Side-chain swaps in an antibody against nitrogen regulatory protein P-II

The target is nitrogen regulatory protein P-II from the Terrabacteria group: MAENMKALFVIVNAGFSEQIVEVAQKHGARGATVIPARGTGKKFVKVLGIQYEPEREILLSVVEDEIAHKIAADVKENYGKATPTNGLCFILPVSDYLFKD

The starting binder is an antibody Fv: VH: QVQLVQSGAEVKKPGSSVKVSCKASGGSSNLYMTSWVRQAPGQGLEYLGYIIPVIDLDNYNEKFKGRVTITADKSTSTAYMELSSLRSEDTAVYYCARKVLIFPPGKPEPAVWGQGTMVTVSS VL: DVVMTQSPLSLPVTLGQPASISCRSSQSLLSRMGNNSLNWFQQRPGQSPRRLIYKGSIRASGVPDRFSGSGSGTDFTLKISRVEAEDVGVYYCMQDLRFPFTFGQGTKLEIK

This is the structural model for those sequences.
């Protein structure tokens, strides 16, 4: 279960996380969490040292590494910077999580 | 099961700063959010902001922006909230709460609160 | 900010009787993923808040089944089927769809 699992983060414009949930499910993700990253006022939100507009949403899913890369490739190709979704993906290692059972 | 233990009560003068700590024990996930909430005496709850350390994301309620700084030390599983330029209306109990961001479908979402830290701002 | 409005603000109840607390939001809390981003918390006297319900209707771990949440969109209800002495305290709804997350004013439940 936990072997070769990754945390996939997808940052999208607000209102577009549902599209990315569908993309993730298409490639085999079983669950996702949306984190509202909208800050107050006019200031940017910083993620991994990169600044983003406060009207963004963060989708988080834990998937096998192969699935994470398939999702990231799909997002980059079909929902990237030149689209209304403006999706950007990060794939990070998972040190431990509550799925062990 | 995760437990959150906060630093002790503080008495501060107007204009100073306070830094409250929130240490987690028993948890093992790096995929968590630590929230800070306050409650003035006899009043309701007010959300200050959160931090998600794994992606270096901190976010603040604009009401407090410029005075609140939330940080985390991943190696000690400790979050911090610093409130500067203290005023008498900042007198409150300050709570941290931790939420695990990913959990199995059909299982209860793990979430816990610290015991609270009383901060009194008086001349 | 999303405004959360609770009613009643004070709720005296006879032991063993049902209690009902309403929470209304200024915006729909139904996410694009079909979840209601509404939480209920209980704060017993002198204690930290404790989550009772999340996603509008899901009981948190260790919460007795006499507590239930219902509603969707902008109107939500917390029900206690039979009030017990340990249920005394203040109950808050909170939305976590839009940042900053916001709480209702609280409902103080007391035994008559």
């Amino acid at each position: 279960m936990a072997e070769n699992m990754k945390a996939l983060f997808v940052i999208v414009n607000a209102g577009f996380s549902e599209q990315i949930v569908e993309v993730a499910q298409k490639h085999g993700a079983r669950g996702a969490t949306v984190i509202p990253a909208r800050g107050t006022g006019k200031k940017f939100v910083k993620v991994l040292g990169i600044q983003y507009e406060p009207e963004r949403e963060i989708l988080l899913s834990v998937v096998e590494d192969e699935i994470a890369h398939k999702i990231a490739a799909d997002v980059k190709e079909n929902y990237g910077k030149a689209t209304p979704t403006n999706g950007l993906c990060f794939i990070l290692p998972v040190s431990d999580y509550l799925f062990k059972d | 099961q995760v437990q959150l233990v906060q630093s002790g009560a503080e008495v501060k003068k107007p204009g100073s700063s306070v830094k409250v700590s929130c240490k987690a024990s028993g948890g093992s996930s790096n995929l968590y959010m630590t929230s800070w909430v306050r409650q003035a005496p006899g009043q309701g709850l007010e959300y200050l902001g959160y931090i998600i350390p794994v992606i270096d994301l901190d976010n603040y309620n604009e009401k407090f922006k410029g005075r609140v700084t939330i940080t985390a030390d991943k190696s000690t599983s400790t979050a911090y909230m610093e409130l500067s330029s203290l005023r008498s209306e900042d007198t409150a109990v300050y709570y941290c709460a931790r939420k695990v961001l990913i959990f199995p479908p059909g299982k209860p979402e793990p979430a816990v609160w610290g015991q609270g830290t009383m901060v009194t701002v008086s001349s | 900010d999303v405004v959360m409005t609770q009613s009643p603000l004070s709720l005296p109840v006879t032991l063993g009787q049902p209690a009902s607390i309403s929470c209304r939001s200024s915006q729909s809390l139904l996410s694009r993923m079909g979840n209601n981003s509404l939480n209920w918390f209980q704060q017993r006297p002198g204690q930290s808040p404790r989550r009772l319900i999340y996603k509008g209707s899901i009981r948190a771990s260790g919460v007795p089944d006499r507590f239930s949440g219902s509603g969707s969109g902008t109107d939500f209800t917390l029900k206690i089927s039979r009030v017990e002495a340990e249920d005394v305290g203040v109950y808050y709804c909170m939305q976590d769809l839009r940042f900053p997350f916001t709480f209702g004013q609280g409902t103080k439940l007391e035994i008559k």

The site spans the target's strands and neighboring helices and loops. It includes hydrophobic residues such as Phe9, Ile35 and Leu60, a strand running from Thr33 to Arg38, and Leu98 and Phe99 near the C-terminus. Residues are numbered sequentially along each chain, not by an antibody scheme. All structures and binding outcomes here come from computation, not measurement.

The first step is heavy-chain F103V, in CDR-H3, where Phe103 only grazes target Phe99. Predicted affinity rises sharply, and the swap is kept. Val103 makes no steady contact, but packing appears elsewhere: heavy-chain Ser29 and Leu57 meet target Leu98 and Ile58, and light-chain Met33 meets target Ala32. Removing a bulky ring may let the other loops settle closer.

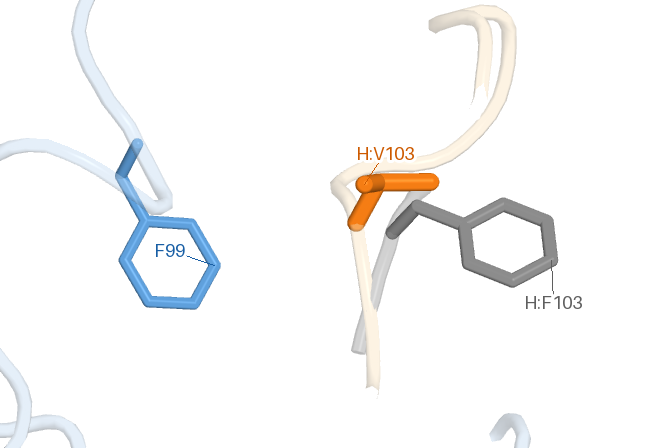
Heavy-chain F103V beside target Phe99, with the old side chain gray, the new one orange and the target blue. Each close-up shows one of several predicted models, with close polar atoms joined by dashes; the text follows the consensus of the predictions, so the two can differ.

Step two pairs heavy-chain G27F with light-chain F99L. Gly27 brushes target Tyr97, and light-chain Phe99 brushes target Pro36 and Arg38. The pair is expected to help, and both swaps carry forward. Phe27 finds no lasting partner, while Leu99 packs against target Pro36 and Ala37. Leucine may fit this strand better than a flat ring, though neither swap is tested alone.

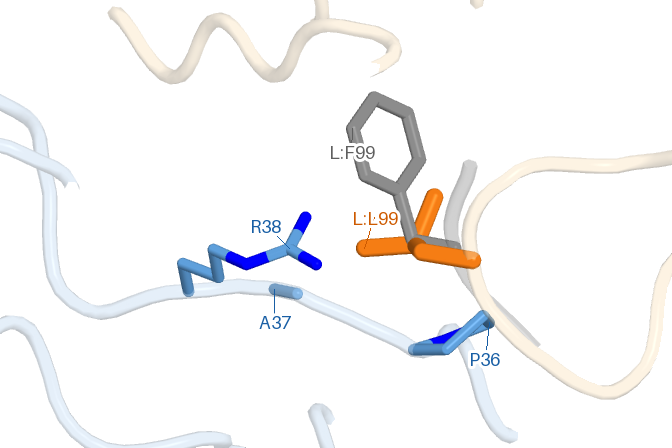
Light-chain F99L with target Pro36, Ala37 and Arg38.

Step three combines heavy-chain I102P and light-chain L97I. Ile102 rests against target Ala32, Leu60 and Ser61, whereas Leu97 only skims target Pro36. Predicted affinity falls, so neither is kept. Pro102 touches target Thr33 instead, and Ile97 behaves much like leucine. Heavy-chain Leu101 loses its backbone hydrogen bond to target Thr33, and heavy-chain Pro104 leaves target Leu98. Proline's constrained backbone plausibly distorts CDR-H3.

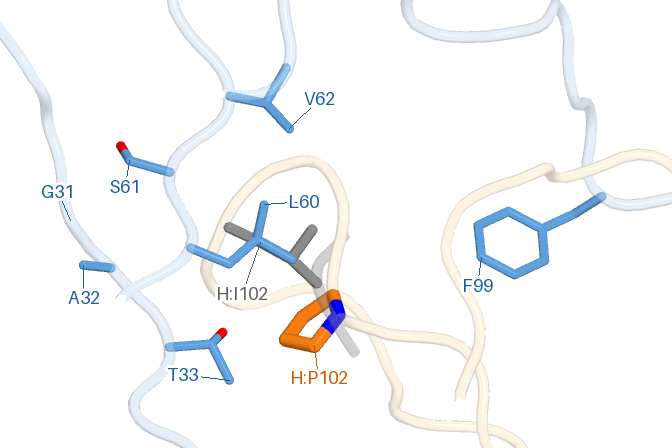
Heavy-chain I102P with target Ala32, Thr33, Leu60 and Ser61.

Step four is heavy-chain V103T. In the best design so far, Val103 lightly touches target Leu98 and Phe99. Predicted affinity is about unchanged, and valine stays. Thr103 packs against target Leu98, and its similarity to valine in size and branching probably explains the tolerance.

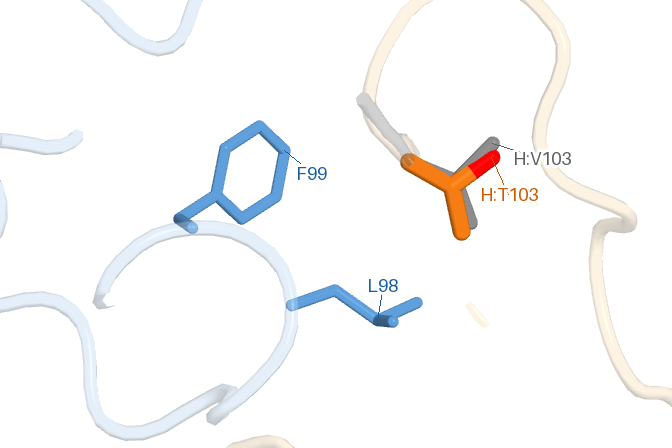
Heavy-chain V103T near target Leu98 and Phe99.

Step five makes heavy-chain N59Q in CDR-H2. Asn59 lies against target Ala37 and Arg38 and hydrogen-bonds to the Arg38 backbone. The predicted effect is neutral, and the swap is not adopted. Gln59 makes the same contacts, so the longer amide seems to add nothing.

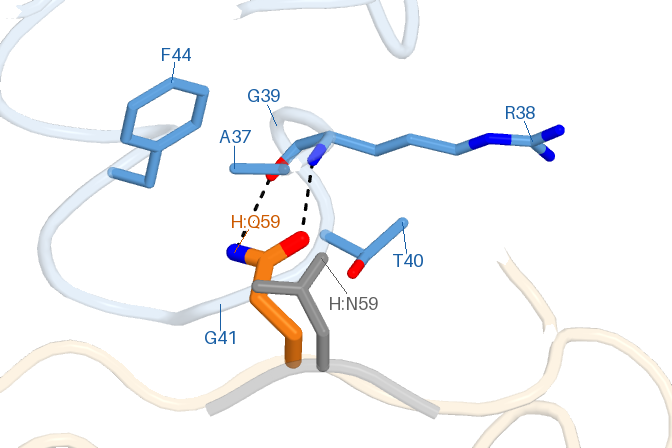
Heavy-chain N59Q along target Ala37 to Gly41.

Step six joins heavy-chain L31S and I55W. Both original residues pack against target Phe9, and Leu31 also reaches target Ala7. The variant is predicted to bind far more weakly and is dropped. It has no reliably modelled pose, so contacts cannot explain the result. Serine may remove hydrophobic cover, tryptophan may crowd the site, or both.

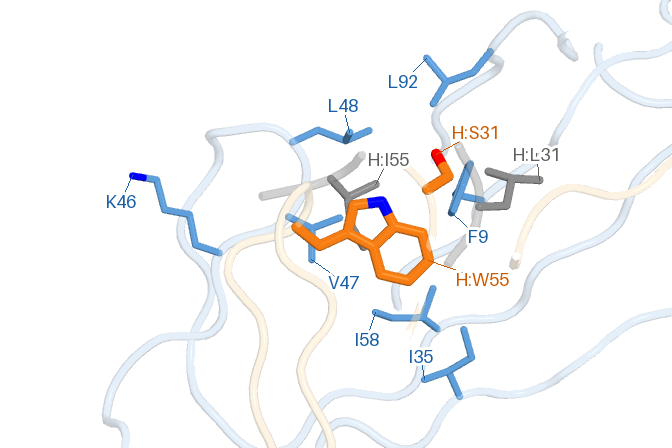
Heavy-chain L31S and I55W with target Phe9, Ile35 and Leu92.

Step seven introduces heavy-chain N59Y and light-chain R32S. Asn59 still holds target Ala37 and Arg38, while Arg32 lies against target Gly15 and Glu18 and forms a salt bridge with Glu57. Predicted affinity rises, making this the best design so far. Tyr59 packs against target Arg38, and Ser32 hydrogen-bonds to target Ser17 while still touching Glu18. Aromatic packing or a shorter, less flexible polar side chain may outweigh the lost salt bridge and backbone bond, but the credit cannot be divided.

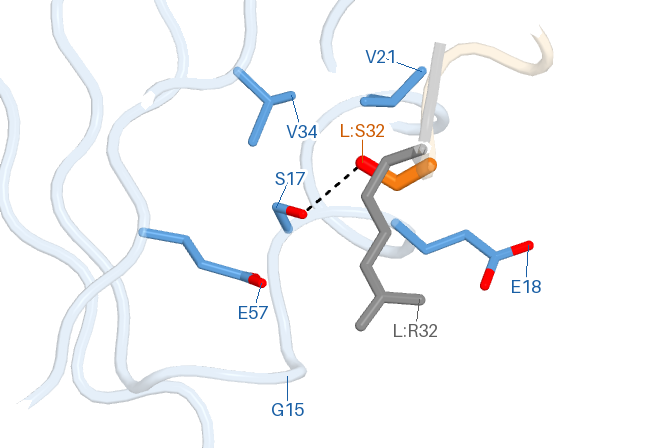
Light-chain R32S with target Gly15, Ser17, Glu18 and Glu57.

Step eight tries light-chain M33N and L99F. Met33 covers target Val21, Ala32 and Val34. Leu99 lies along target Pro36 to Arg38, its backbone hydrogen-bonded to Arg38. The predicted effect is negative, and both are discarded. Asn33 trades the packing for a hydrogen bond to the target Ala32 backbone, and the restored phenylalanine makes only glancing contact. Heavy-chain Tyr59 gains hydrogen bonds to the target backbone, but these apparently cannot repay the lost nonpolar fit.

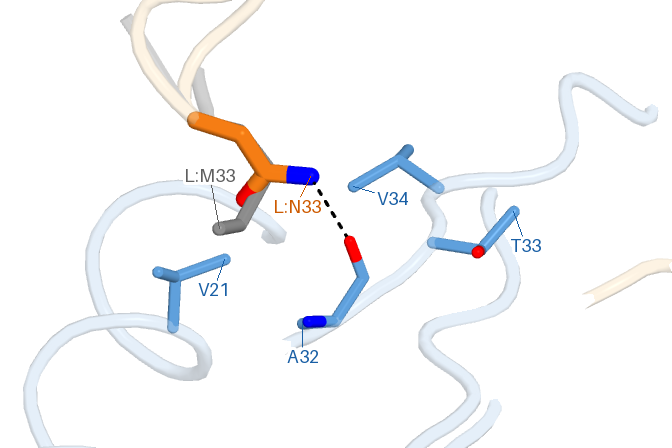
Light-chain M33N with target Val21, Ala32 and Val34.

In step nine the swaps are heavy-chain V100W and light-chain S32E. Val100 just reaches target Leu98, and Ser32 engages target Ser17 and Glu18. This pair is expected to hurt greatly and is set aside. Trp100 has no stable contact, and Glu32 bonds to target Ser17 but sits near the like charge of Glu57. Heavy-chain Ile102 loses some packing, and heavy-chain Ser28 loses its bond to target Ser95. Charge repulsion and a crowded CDR-H3 are both plausible causes.

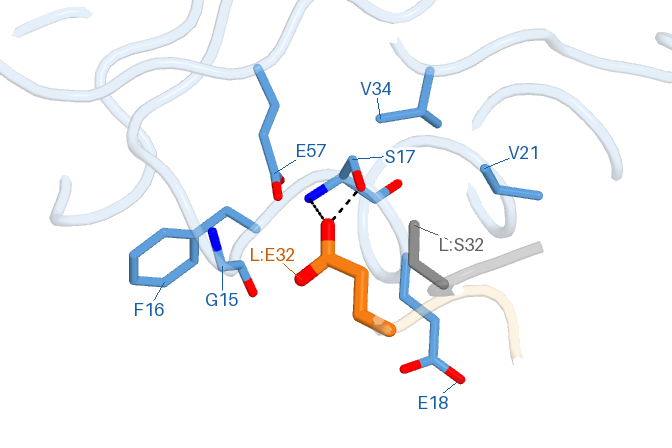
Light-chain S32E with target Gly15, Ser17, Glu18 and Glu57.

Step ten makes heavy-chain N30S and L101D. Asn30 hydrogen-bonds to the backbone of target Pro93 and Ser95. Leu101 packs against target Ile35 and Leu60 and bonds through its backbone to Thr33. Predicted affinity falls steeply, and neither swap stays. Ser30 loses steady contact, and Asp101 merely grazes target Thr33. Serine is probably too short to reach, and a carboxylate is costly to bury against hydrophobic residues.

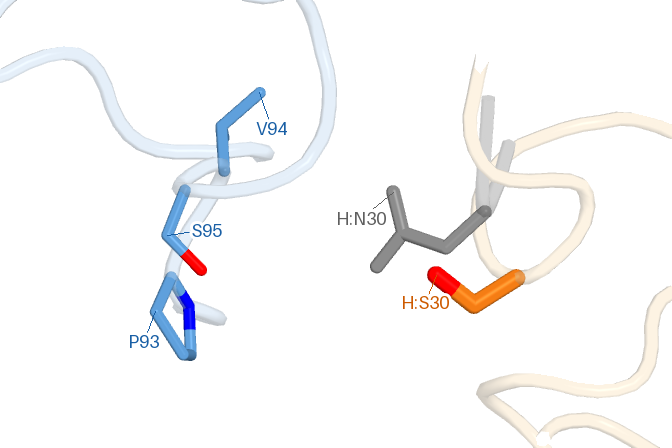
Heavy-chain N30S beside target Pro93, Val94 and Ser95.

Step eleven is heavy-chain L101Y alone, again replacing the leucine that meets target Thr33, Ile35 and Leu60. The predicted effect is strongly negative, so leucine remains. Tyr101 touches the same residues, but the backbone hydrogen bond disappears and the pose shifts. Heavy-chain Ile102 leaves target Ala32, Leu60 and Ser61 and meets Val94. The space appears too tight for the ring.

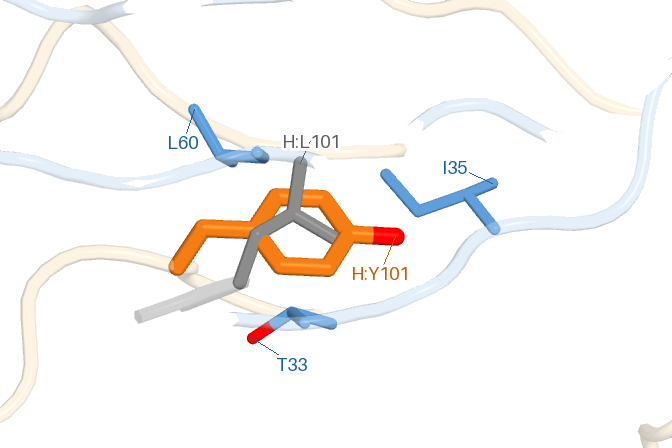
Heavy-chain L101Y with target Thr33, Ile35 and Leu60.

Step twelve pairs heavy-chain S28N with light-chain S32I. Ser28 touches target Tyr97 and bonds through its backbone to Ser95, while Ser32 bonds to target Ser17. Predicted affinity holds about level, and both serines stay. Asn28 forms a backbone-to-backbone bond with target Tyr97, and Ile32 packs against target Ser17, Glu18 and Val34. Each may exchange comparable contacts, or their effects may cancel.

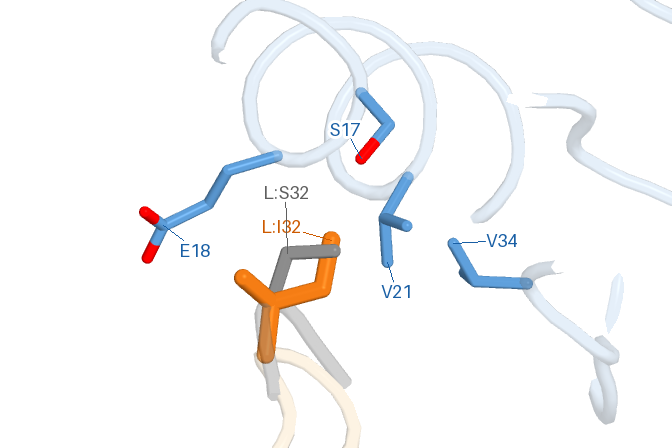
Light-chain S32I with target Ser17, Glu18, Val21 and Val34.

Step thirteen combines heavy-chain N30I and I55R. Asn30 bonds to target Pro93 and Ser95, and Ile55 leans on target Phe9. The variant is predicted to bind much more weakly and is not kept. Its pose is too uncertain to read contacts from. Chemically, isoleucine cannot make the amide's hydrogen bonds, and arginine brings charge to a nonpolar patch, so either could be responsible.

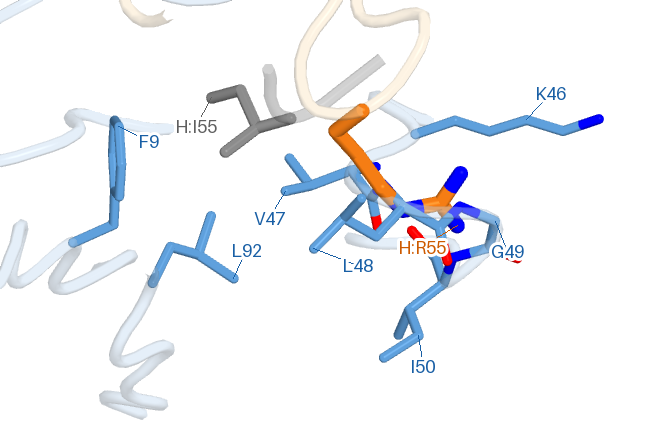
Heavy-chain I55R, laid onto the earlier design's pose, near target Phe9 and Leu92.

Step fourteen tests light-chain S32T and L99D. Ser32 contacts target Ser17 and Glu18, and Leu99 lines target Pro36 to Arg38. The swaps are expected to hurt badly and are dropped. Thr32 keeps the bond to target Ser17, but Asp99 hardly touches the strand, and heavy-chain Leu101 loses its bond to target Thr33. Exchanging leucine's packing for a charge seems the likelier cause.

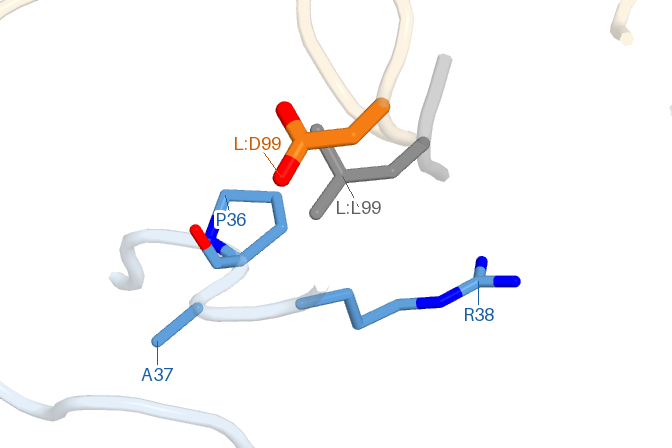
Light-chain L99D against target Pro36, Ala37 and Arg38.

Step fifteen brings heavy-chain Y59E and light-chain S32H. Tyr59 rests on target Arg38, and Ser32 meets target Ser17 and Glu18. Predicted affinity falls, leaving the best design so far in place. Yet Glu59 hydrogen-bonds to target Arg38, Gly39 and Thr40, and His32 to target Glu18. The contacts do not explain the loss, though stripping water from these polar groups may cost more than the bonds return.

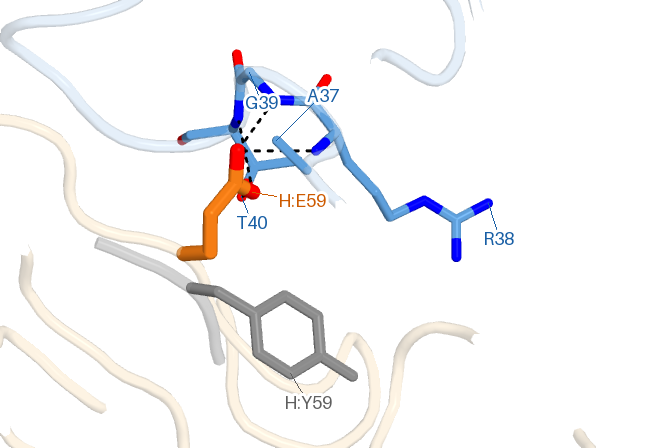
Heavy-chain Y59E along target Ala37 to Thr40.

Step sixteen makes heavy-chain L101I and I102V. Leu101 meets target Thr33, Ile35 and Leu60, while Ile102 covers target Ala32 and Leu60 to Val62. Predicted affinity falls a long way, and both are rejected. The new residues retain much of the packing, but the pose shifts, Val102 misses target Ala32, and the binder's backbone bonds to target Thr33 and Ser95 are lost. Exact shape seems to matter here as well as hydrophobicity.

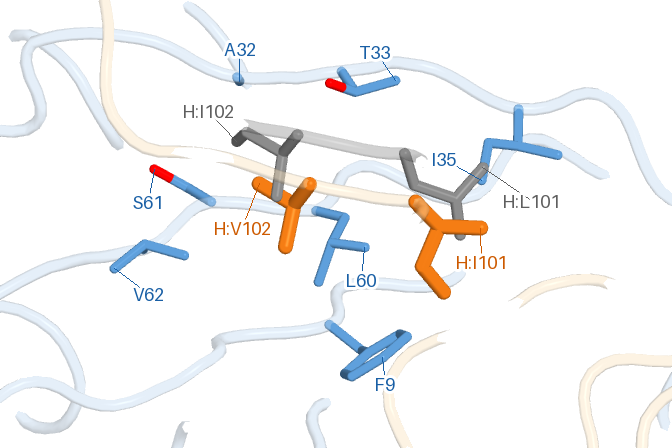
Heavy-chain L101I and I102V with target Phe9, Thr33, Ile35, Leu60 and Val62.

The best design overall comes from step seven and is predicted to bind far more tightly than the start. It carries heavy-chain G27F, N59Y and F103V with light-chain R32S and F99L: VH: QVQLVQSGAEVKKPGSSVKVSCKASGFSSNLYMTSWVRQAPGQGLEYLGYIIPVIDLDYYNEKFKGRVTITADKSTSTAYMELSSLRSEDTAVYYCARKVLIVPPGKPEPAVWGQGTMVTVSS VL: DVVMTQSPLSLPVTLGQPASISCRSSQSLLSSMGNNSLNWFQQRPGQSPRRLIYKGSIRASGVPDRFSGSGSGTDFTLKISRVEAEDVGVYYCMQDLRLPFTFGQGTKLEIK

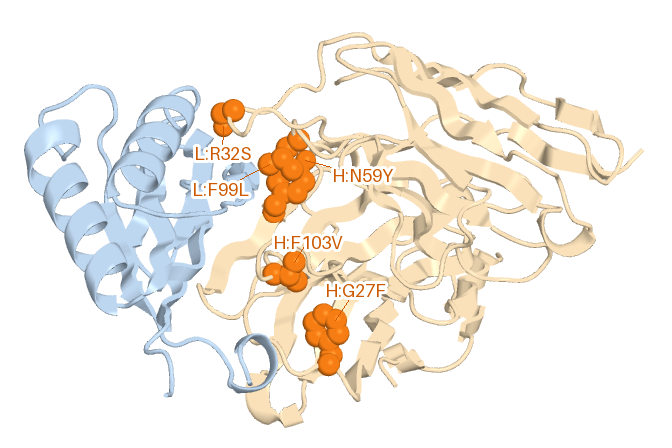
The final complex, with the target pale blue, the binder pale orange and side chains that differ from the start as orange spheres.

The predictions favor a closely fitted hydrophobic center: heavy-chain Leu101 and Ile102 over target Ile35, Leu60 and Val62, with the backbone bond to target Thr33 intact. Around it they favor nonpolar side chains, with heavy-chain Leu31 and Ile55 on target Phe9, light-chain Met33 on target Val21 and Val34, and light-chain Leu99 along target Pro36 to Arg38. Heavy-chain Asn30 supplies an amide for the target backbone, and heavy-chain Tyr59 a ring for target Arg38. Most of these preferences are inferred from paired swaps.

There is more latitude at heavy-chain 103, where a small valine or threonine serves, and at light-chain 32, where serine or isoleucine appears acceptable. The predictions disfavor aromatic bulk at heavy-chain 101 and 103, and probably tryptophan at heavy-chain 55 and 100 or proline at 102. They also argue against charge on the hydrophobic patches, an acid near target Glu57, and giving up snug packing merely to add hydrogen bonds.